Interviewer: Our nanobody covers a patch of strands and loops, largely polar and charged, on a copper resistance CopC family protein from Solirubrobacterales.

The target sequence is: MRSASARASLPAARGTAAALAVLGTLALGVATADAHTEVSSTSPRAGGTASTSVQTVKVTFTGQVKSGTIVVTRGGTTVSRGRGGLDQTNVKRIKVGLRSGLKAGRYTARWTAVAADGHHQSGSFTFRLKKR

The starting nanobody is: QVQLQESGGGSVQAGGSLKLSCAASGRSISTYDIGWFRQAPGQDREFVATIEWGGDTDYADSVKGRFTISRDNAKNTGYLQMNSLKPEDTAVYYCAAQRASSYGGELSDYYWGQGTQVTVSS

The two are predicted to dock like this:
Amino acid sequence: MRSASARASLPAARGTAAALAVLGTLALGVATADAHTEVSSTSPRAGGTASTSVQTVKVTFTGQVKSGTIVVTRGGTTVSRGRGGLDQTNVKRIKVGLRSGLKAGRYTARWTAVAADGHHQSGSFTFRLKKR
Amino acid sequence: QVQLQESGGGSVQAGGSLKLSCAASGRSISTYDIGWFRQAPGQDREFVATIEWGGDTDYADSVKGRFTISRDNAKNTGYLQMNSLKPEDTAVYYCAAQRASSYGGELSDYYWGQGTQVTVSS
């Protein structure tokens, strides 16, 4: 019977914690800030163009978030419904619904998020909508 | 309002496949995002996959390439196809749904099923 410890080519941090400790100890505040506060993607893409039929704006992070908000405006007029929040089906994402009847033009999304480690972050991005 | 019922769980050998279903009743889920989570004994509930009301998907790294989430709005049902199953996939699998337009303030707009057991033997 092979020893799991032998296989655990797993570094000395040993066993369970070793690999994740090595990778996870990079998790000094620096690593967690990088992992938990970085935006991985947006939908619509930041600086991109999407259809006026879009119904949701999303911000996806590299790590898990606990909460957040998104407000979307066009020319100072709010087009998002409510404040948005954590995607209850994807723990790395916040999102907000948009009202119907969106016009072509430039939109701004402003967001806040609280990472799993409690750090607060905020940002913004723009996108354009056009009819097909 | 929305009730979710998982089915399709069971026991399989490593390398096998199972397809889970999440049948919704009460309301149409066409405007809901659907997610799958799992919980093994002694562990926290873990994200598995999500499919948005518009069809976009996302997966946990541990299941990418092996699991496929899908939905059939006409049948009011979400699915999780699980291929190349491993013993570490053993868990109770839960379906979740949240209305796409109701984020951050409407606690009554998300729902969980009761779970279905998946057991993968080596």
């Amino acid at each position: 019977m092979r020893s799991a410890s032998a296989r655990a080519s797993l570094p000395a941090a040993r066993g369970t914690a070793a690999a994740l400790a090595v990778l996870g100890t990079l998790a000094l505040g620096v690593a967690t800030a990088d992992a938990h506060t970085e935006v991985s993607s947006t939908s619509p893409r930041a600086g991109g163009t999407a259809s006026t039929s879009v119904q949701t704006v999303k911000v996806t992070f590299t790590g898990q978030v606990k909460s957040g908000t998104i407000v979307v405006t066009r020319g100072g007029t709010t087009v998002s419904r409510g404040r948005g929040g954590l995607d209850q089906t994807n723990v790395k994402r916040i999102k907000v619904g948009l009202r119907s009847g969106l016009k072509a033009g430039r939109y701004t999304a402003r967001w806040t998020a609280v990472a799993a480690d409690g750090h607060h972050q905020s940002g913004s991005f723009t996108f354009r909508l056009k009819k097909r | 309002q929305v009730q979710l019922q998982e089915s399709g769980g069971g026991s399989v050998q490593a390398g096998g496949s199972l397809k889970l279903s999440c049948a919704a009743s009460g309301r149409s889920i066409s405007t809901y995002d659907i997610g799958w989570f799992r919980q093994a004994p002694g562990q926290d509930r873990e994200f598995v996959a999500t499919i948005e009301w518009g069809g976009d998907t996302d997966y946990a790294d541990s299941v990418k390439g092996r699991f496929t989430i899908s939905r059939d709005n006409a049948k009011n049902t979400g699915y999780l196809q699980m291929n190349s199953l491993k013993p570490e996939d053993t868990a109770v699998y839960y379906c979740a749904a949240q209305r796409a337009s109701s984020y951050g303030g409407e606690l009554s707009d998300y729902y969980w099923g009761q779970g279905t057991q998946v057991t993968v033997s080596s």

How should we read the results?

Designer: Every structure and binding effect here is predicted, and none is measured. Each round is compared with the baseline, the best design so far. Numbering runs sequentially along each chain, not by an antibody scheme.

Interviewer: We begin with Gln98Glu, in CDR3. What happens?

Designer: It is a better predicted binder and becomes the baseline. Like glutamine, the glutamate rests against target Gln88 and hydrogen-bonds to its backbone. With a shift in pose, it adds a salt bridge to target Lys95, which probably outweighs having the target's negative Asp87 nearby.

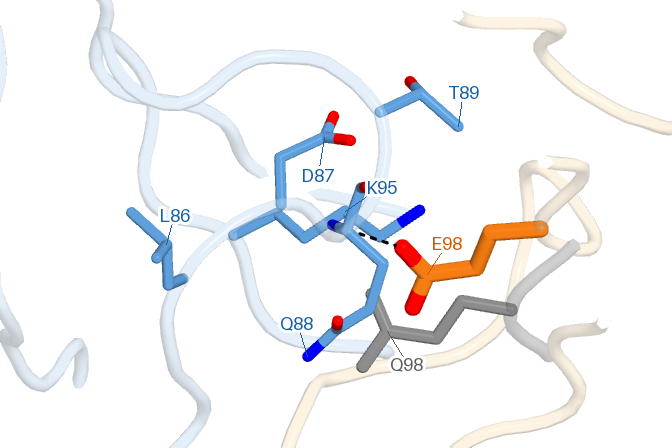
Gln98Glu, with the old side chain gray, the new one orange, and target residues including Asp87, Gln88 and Lys95 blue. Here and below, any dashes link polar atoms that lie close in one sampled model; the text counts only contacts that most of the models share.

Interviewer: And Tyr110Glu, in the same loop?

Designer: That gives a poorer predicted binder. Tyrosine lies against target Gln88, and a charged replacement may cover it less well. The variant has no reliable placement, so its contacts are unknown.

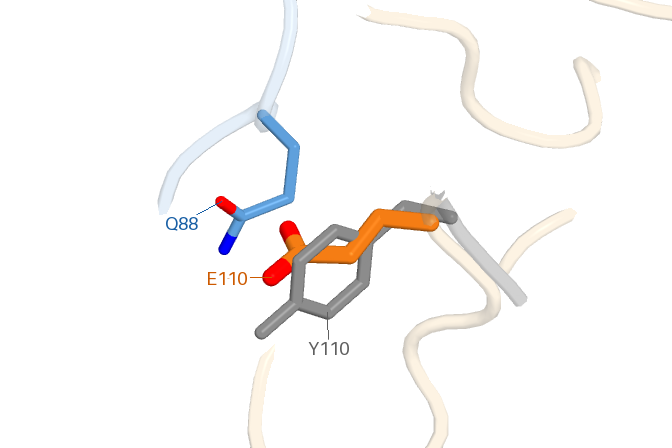
Tyr110Glu, overlaid on the earlier pose beside target Gln88.

Interviewer: What about Thr50Arg, in CDR2?

Designer: A far poorer predicted binder, with no dependable pose. Threonine nestles against target Thr89 and Asn90, hydrogen-bonding to the side chain and backbone of Thr89. Arginine is probably too long for that space.

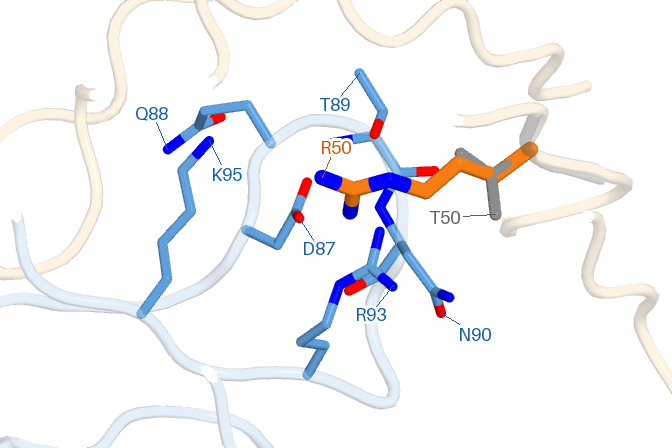
Thr50Arg, overlaid on the earlier pose near target Thr89, Asn90 and Arg93.

Interviewer: How does Ala96Val fare, at the base of CDR3?

Designer: It makes a better predicted binder and is kept. Alanine only grazes target Gln88 and Thr89, whereas valine packs against both, apparently filling a gap with its extra methyl groups. Framework Phe37 also gains contact with target Val91.

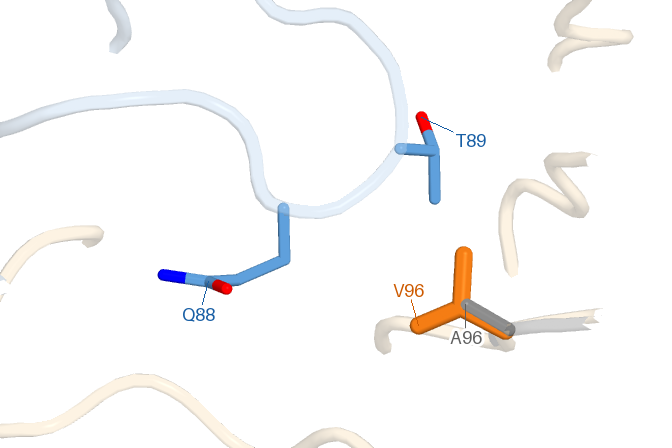
Ala96Val beside target Gln88 and Thr89, with the old binder overlaid on the new pose.

Interviewer: Asp33Glu/Gly105Gln, in CDR1 and CDR3?

Designer: This pair is a far poorer predicted binder. Glu33 keeps the salt bridge to target Lys58 and adds one to Arg93, but Gln105 loses glycine's light contact with target Gly84 through Leu86. The pose moves, and hydrogen bonds from binder Arg99 to target Lys95 and binder Tyr103 to target Arg81 disappear. Either swap could be responsible.

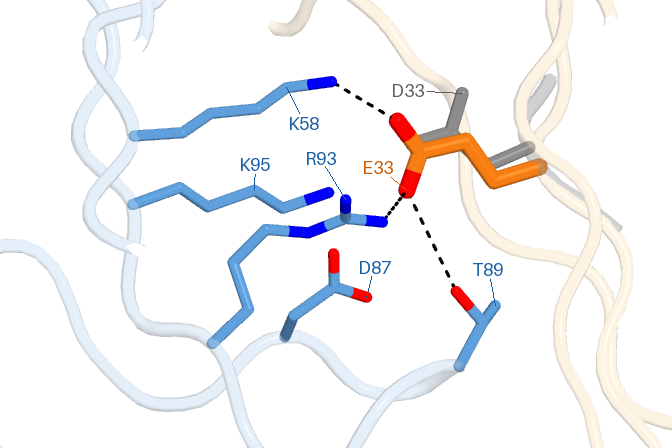
Asp33Glu among target Lys58, Asp87, Thr89 and Arg93.

Interviewer: What comes of Asp33Arg/Thr50Tyr/Gly105Ser?

Designer: A far poorer predicted binder that cannot be placed with confidence. Arginine puts positive charge where aspartate pairs with target Lys58, and tyrosine may crowd target Thr89. Neither effect can be separated from the serine's.

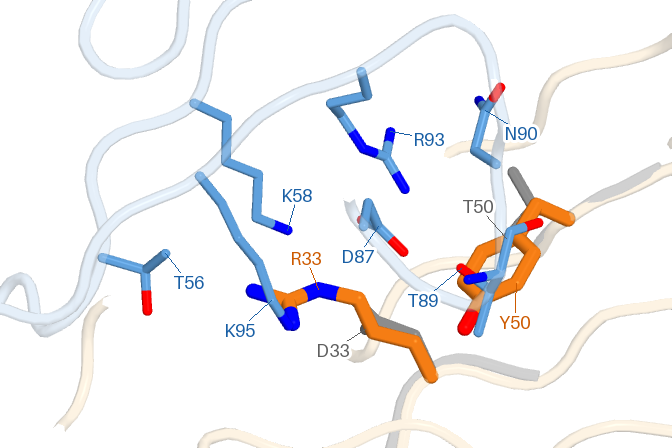
Asp33Arg/Thr50Tyr, overlaid on the earlier pose near target Lys58, Thr89 and Asn90.

Interviewer: And Asp58Asn/Tyr111Phe, in CDR2 and CDR3?

Designer: The result is a poorer predicted binder. Binder Asp58 hydrogen-bonds to target Asn90 and forms a salt bridge with Lys92, while neutral asparagine only brushes them in a shifted pose. Binder position 111 has no stable contact either way, so the lost charge is the likelier cause.

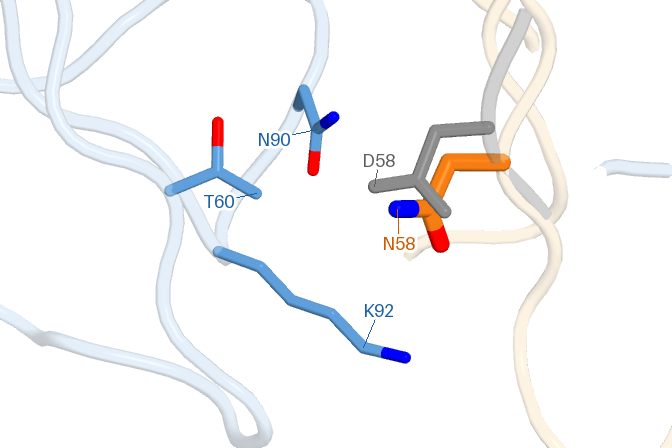
Asp58Asn beside target Thr60, Asn90 and Lys92.

Interviewer: What does Gly105Phe/Asp109Leu do in CDR3?

Designer: It yields a poorer predicted binder. Phenylalanine merely skims target Arg81, and neither residue at 109 engages the target. As the pose shifts, binder Arg99, Ser101 and Tyr103 lose contacts with target Lys95, Gln55 and Arg81, respectively. The loop may need glycine's flexibility, though this pair cannot establish that.

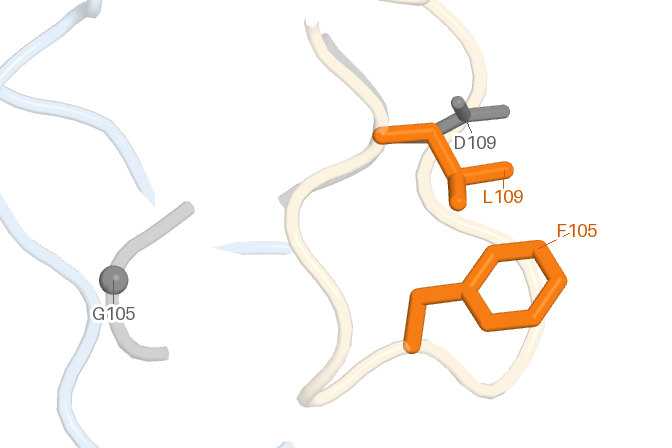
Gly105Phe/Asp109Leu, with the old binder overlaid on the new pose and no target residue close enough to draw.

Interviewer: Glu106Lys, also in CDR3?

Designer: It is about as good a predicted binder, so the baseline stays. The pose moves, but glutamate hardly reaches target Ala17 and lysine finds no lasting partner, suggesting that charge matters little here.

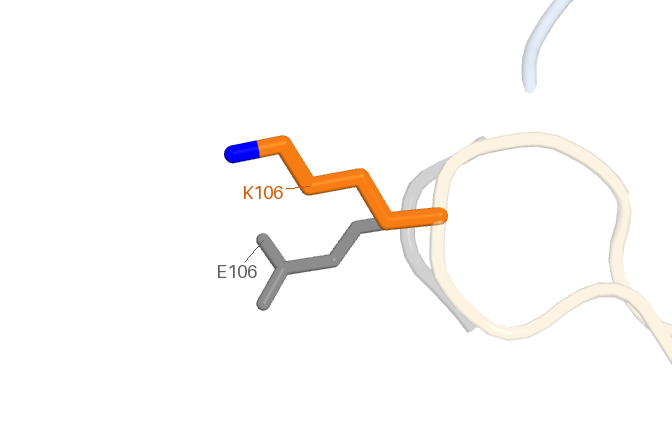
Glu106Lys, with no target residue near enough to draw.

Interviewer: How about Thr50Ser/Gly54Asn, in CDR2?

Designer: That is a better predicted binder, and both swaps carry forward. Serine still sits against target Thr89 and Asn90, but in an adjusted pose it hydrogen-bonds to Asn90 instead of Thr89. Binder position 54 makes no consistent contact before or after. The contacts don't settle which swap helps.

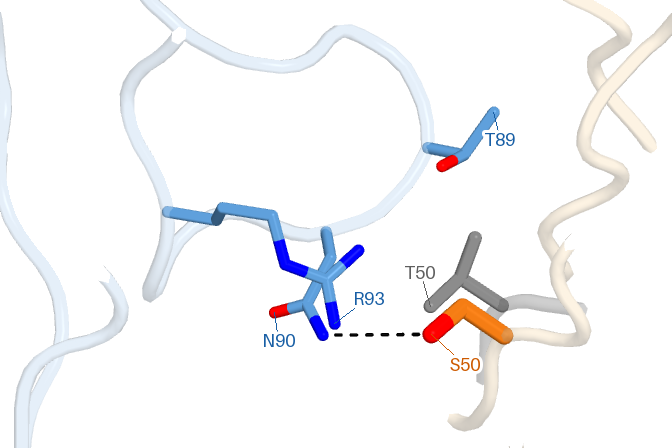
Thr50Ser beside target Thr89, Asn90 and Arg93.

Interviewer: Then Ser50Arg?

Designer: A far poorer predicted binder, lacking a trustworthy pose. Serine's hydrogen bond to target Asn90 is removed. Together with the earlier arginine and tyrosine variants, this suggests room for only a small side chain.

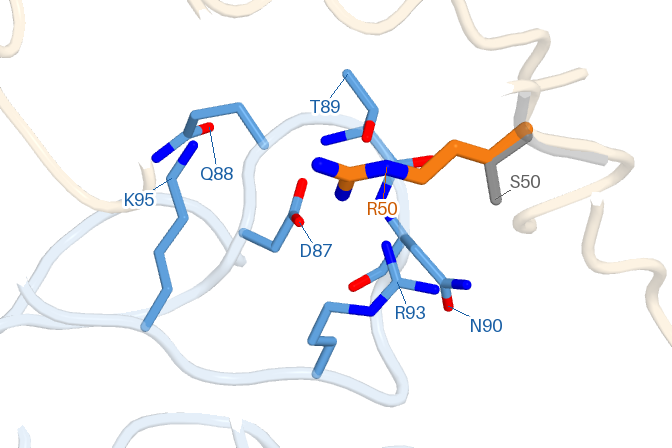
Ser50Arg, overlaid on the earlier pose near target Thr89, Asn90 and Arg93.

Interviewer: What happens with Leu107Arg, in CDR3?

Designer: It is a comparable predicted binder and is not adopted. Neither side chain holds on to the target. Binder Tyr103 and Trp112 lose their packing against target Gly97 and Leu10, respectively, at no evident cost.

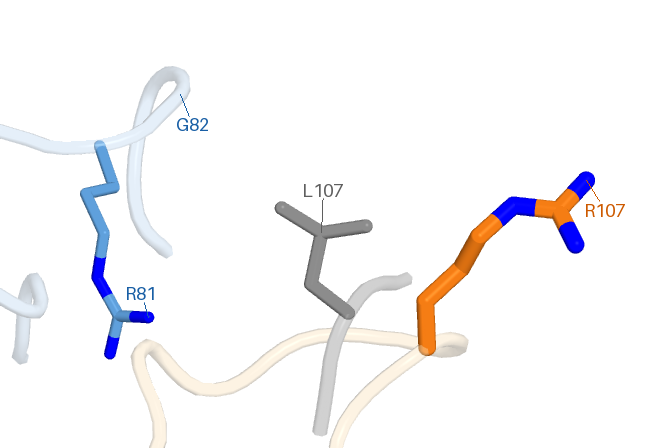
Leu107Arg near target Arg81 and Gly82.

Interviewer: And Val96Ser/Tyr110Phe/Tyr111Phe?

Designer: Together they make a poorer predicted binder. Ser96 trades valine's packing against target Thr89 for a hydrogen bond to the Gln88 backbone. Phe110 still meets Gln88, and position 111 remains unengaged. The pose shifts, parting binder Ser50 from Thr89 and binder Trp112 from target Leu10. Looser packing around Thr89 is a plausible cause.

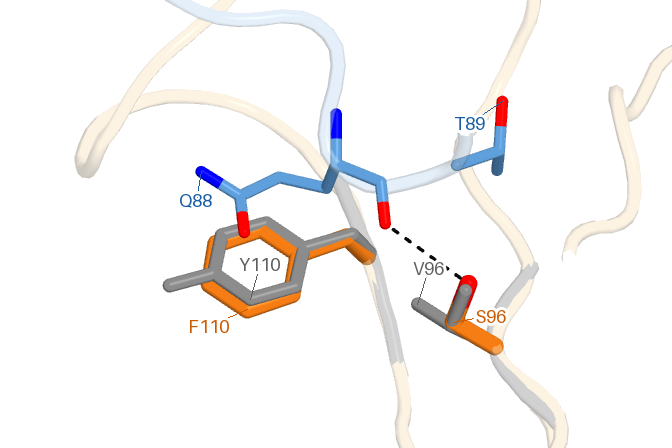
Val96Ser/Tyr110Phe beside target Gln88 and Thr89, with the old binder overlaid on the new pose.

Interviewer: Tyr103Phe, in CDR3?

Designer: As a predicted binder it is essentially unchanged, and tyrosine stays. The ring still lies against target Arg81 and Gly97. The hydroxyl's hydrogen bond to Arg81 goes, as does binder Trp112's contact with target Leu10, so both seem dispensable.

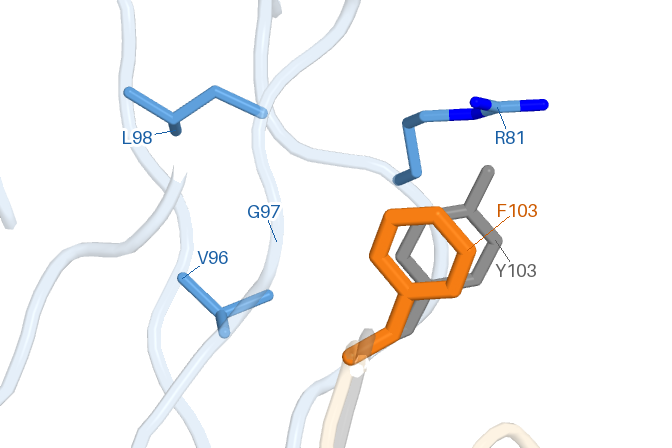
Tyr103Phe beside target Arg81 and Gly97.

Interviewer: What about Asp33Glu/Val96Leu/Glu98Ser?

Designer: This is a far poorer predicted binder, and its placement is uncertain. Serine cannot reproduce Glu98's salt bridge to target Lys95, while the longer residues at 33 and 96 may crowd target Thr89. Their individual shares are unknown.

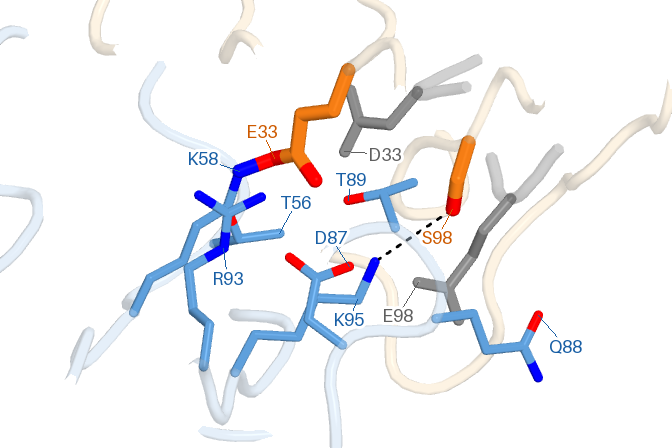
Asp33Glu/Glu98Ser near target Lys58, Gln88, Thr89 and Lys95.

Interviewer: How does Glu52Arg/Asp58His/Tyr59Glu fare in CDR2?

Designer: It is a far poorer predicted binder, with no reliable pose. In the baseline, binder Glu52 pairs with target Lys58 and Arg93, while binder Asp58 and the Tyr59 backbone engage target Lys92. Replacing those acids probably breaks the charge match, and arginine may add repulsion.

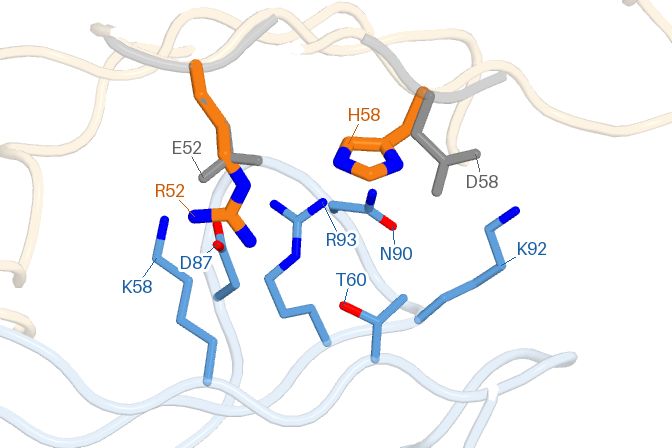
Glu52Arg/Asp58His, overlaid on the earlier pose near target Lys58, Lys92 and Arg93.

Interviewer: And Glu52Asp/Trp53Asp/Tyr110Leu?

Designer: A better predicted binder, which becomes the baseline. Asp52 keeps the bridge to target Lys58 but not Arg93. Asp53 also pairs with Lys58, where tryptophan has no stable contact, and Leu110 preserves the packing against target Gln88. The pose shifts, sacrificing some packing elsewhere, but binder Asp33 gains a bridge to target Lys95 and binder Ser101 a backbone hydrogen bond to target Thr56. Added negative charge may help, though no swap is isolated.

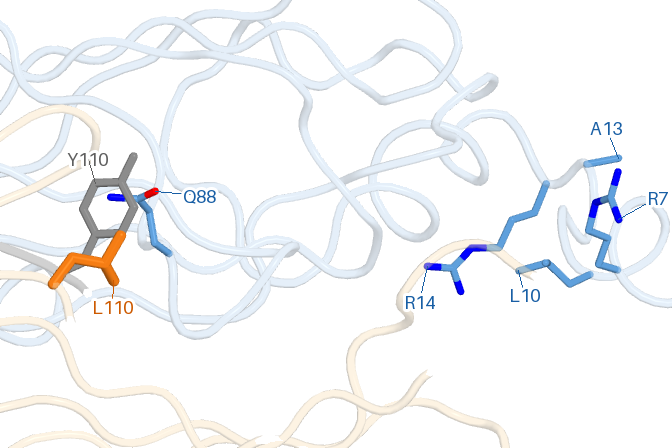
Tyr110Leu with target Gln88, Leu10 and Arg14.

Interviewer: What does Asp58Ala do?

Designer: It makes a far poorer predicted binder. Alanine loses the hydrogen bond to target Asn90 and the salt bridge to Lys92, and framework Phe47 comes away from target Thr89. A new bridge from binder Asp52 to target Arg93 does not compensate. This lone swap supports the earlier suspicion that the carboxylate matters.

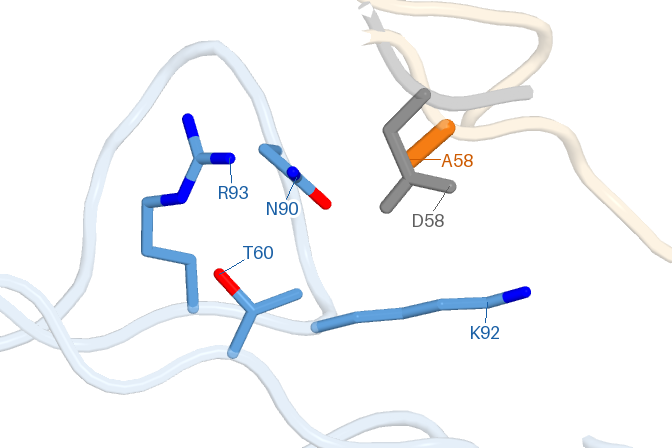
Asp58Ala beside target Asn90, Lys92 and Arg93.

Interviewer: Which design comes out best overall?

Designer: The one carrying Thr50Ser/Glu52Asp/Trp53Asp/Gly54Asn/Ala96Val/Gln98Glu/Tyr110Leu. It is a far better predicted binder than the start, with a confidently modelled interface.

Its sequence is: QVQLQESGGGSVQAGGSLKLSCAASGRSISTYDIGWFRQAPGQDREFVASIDDNGDTDYADSVKGRFTISRDNAKNTGYLQMNSLKPEDTAVYYCVAERASSYGGELSDLYWGQGTQVTVSS

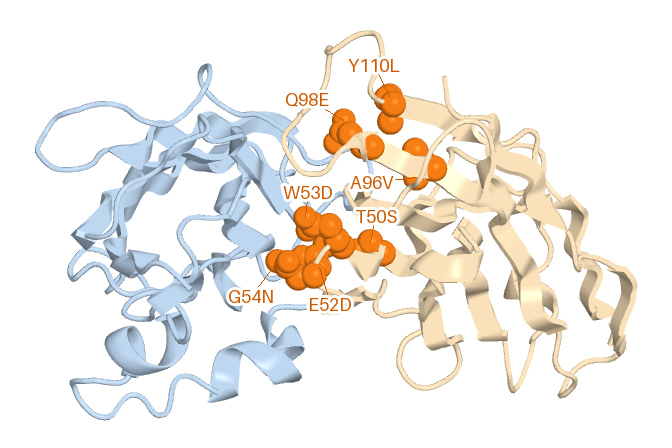
The final complex, with the target pale blue, the binder pale orange, and side chains that differ from the start as orange spheres.

Interviewer: So what does this target want from a binder?

Designer: The predictions favor acids facing its lysines: binder Asp33, Asp52 and Asp53 at target Lys58, binder Asp33 and Glu98 at target Lys95, and binder Asp58 at target Lys92. Single swaps support Asp58 and Glu98 most directly.

They also favor a close fit around the target loop from Gln88 to Val91. On the binder, that means valine at 96, a small hydroxyl-bearing residue at 50, leucine or tyrosine at 110, and framework Phe37 and Phe47 alongside. CDR3 adds backbone hydrogen bonds from the stretch between Arg99 and Gly104.

The predictions argue against bulk at binder position 50, glutamate at 110, and removing or reversing the interface acids. Replacing binder Asp33 or Gly105 also looks risky, although that evidence comes only from combined swaps.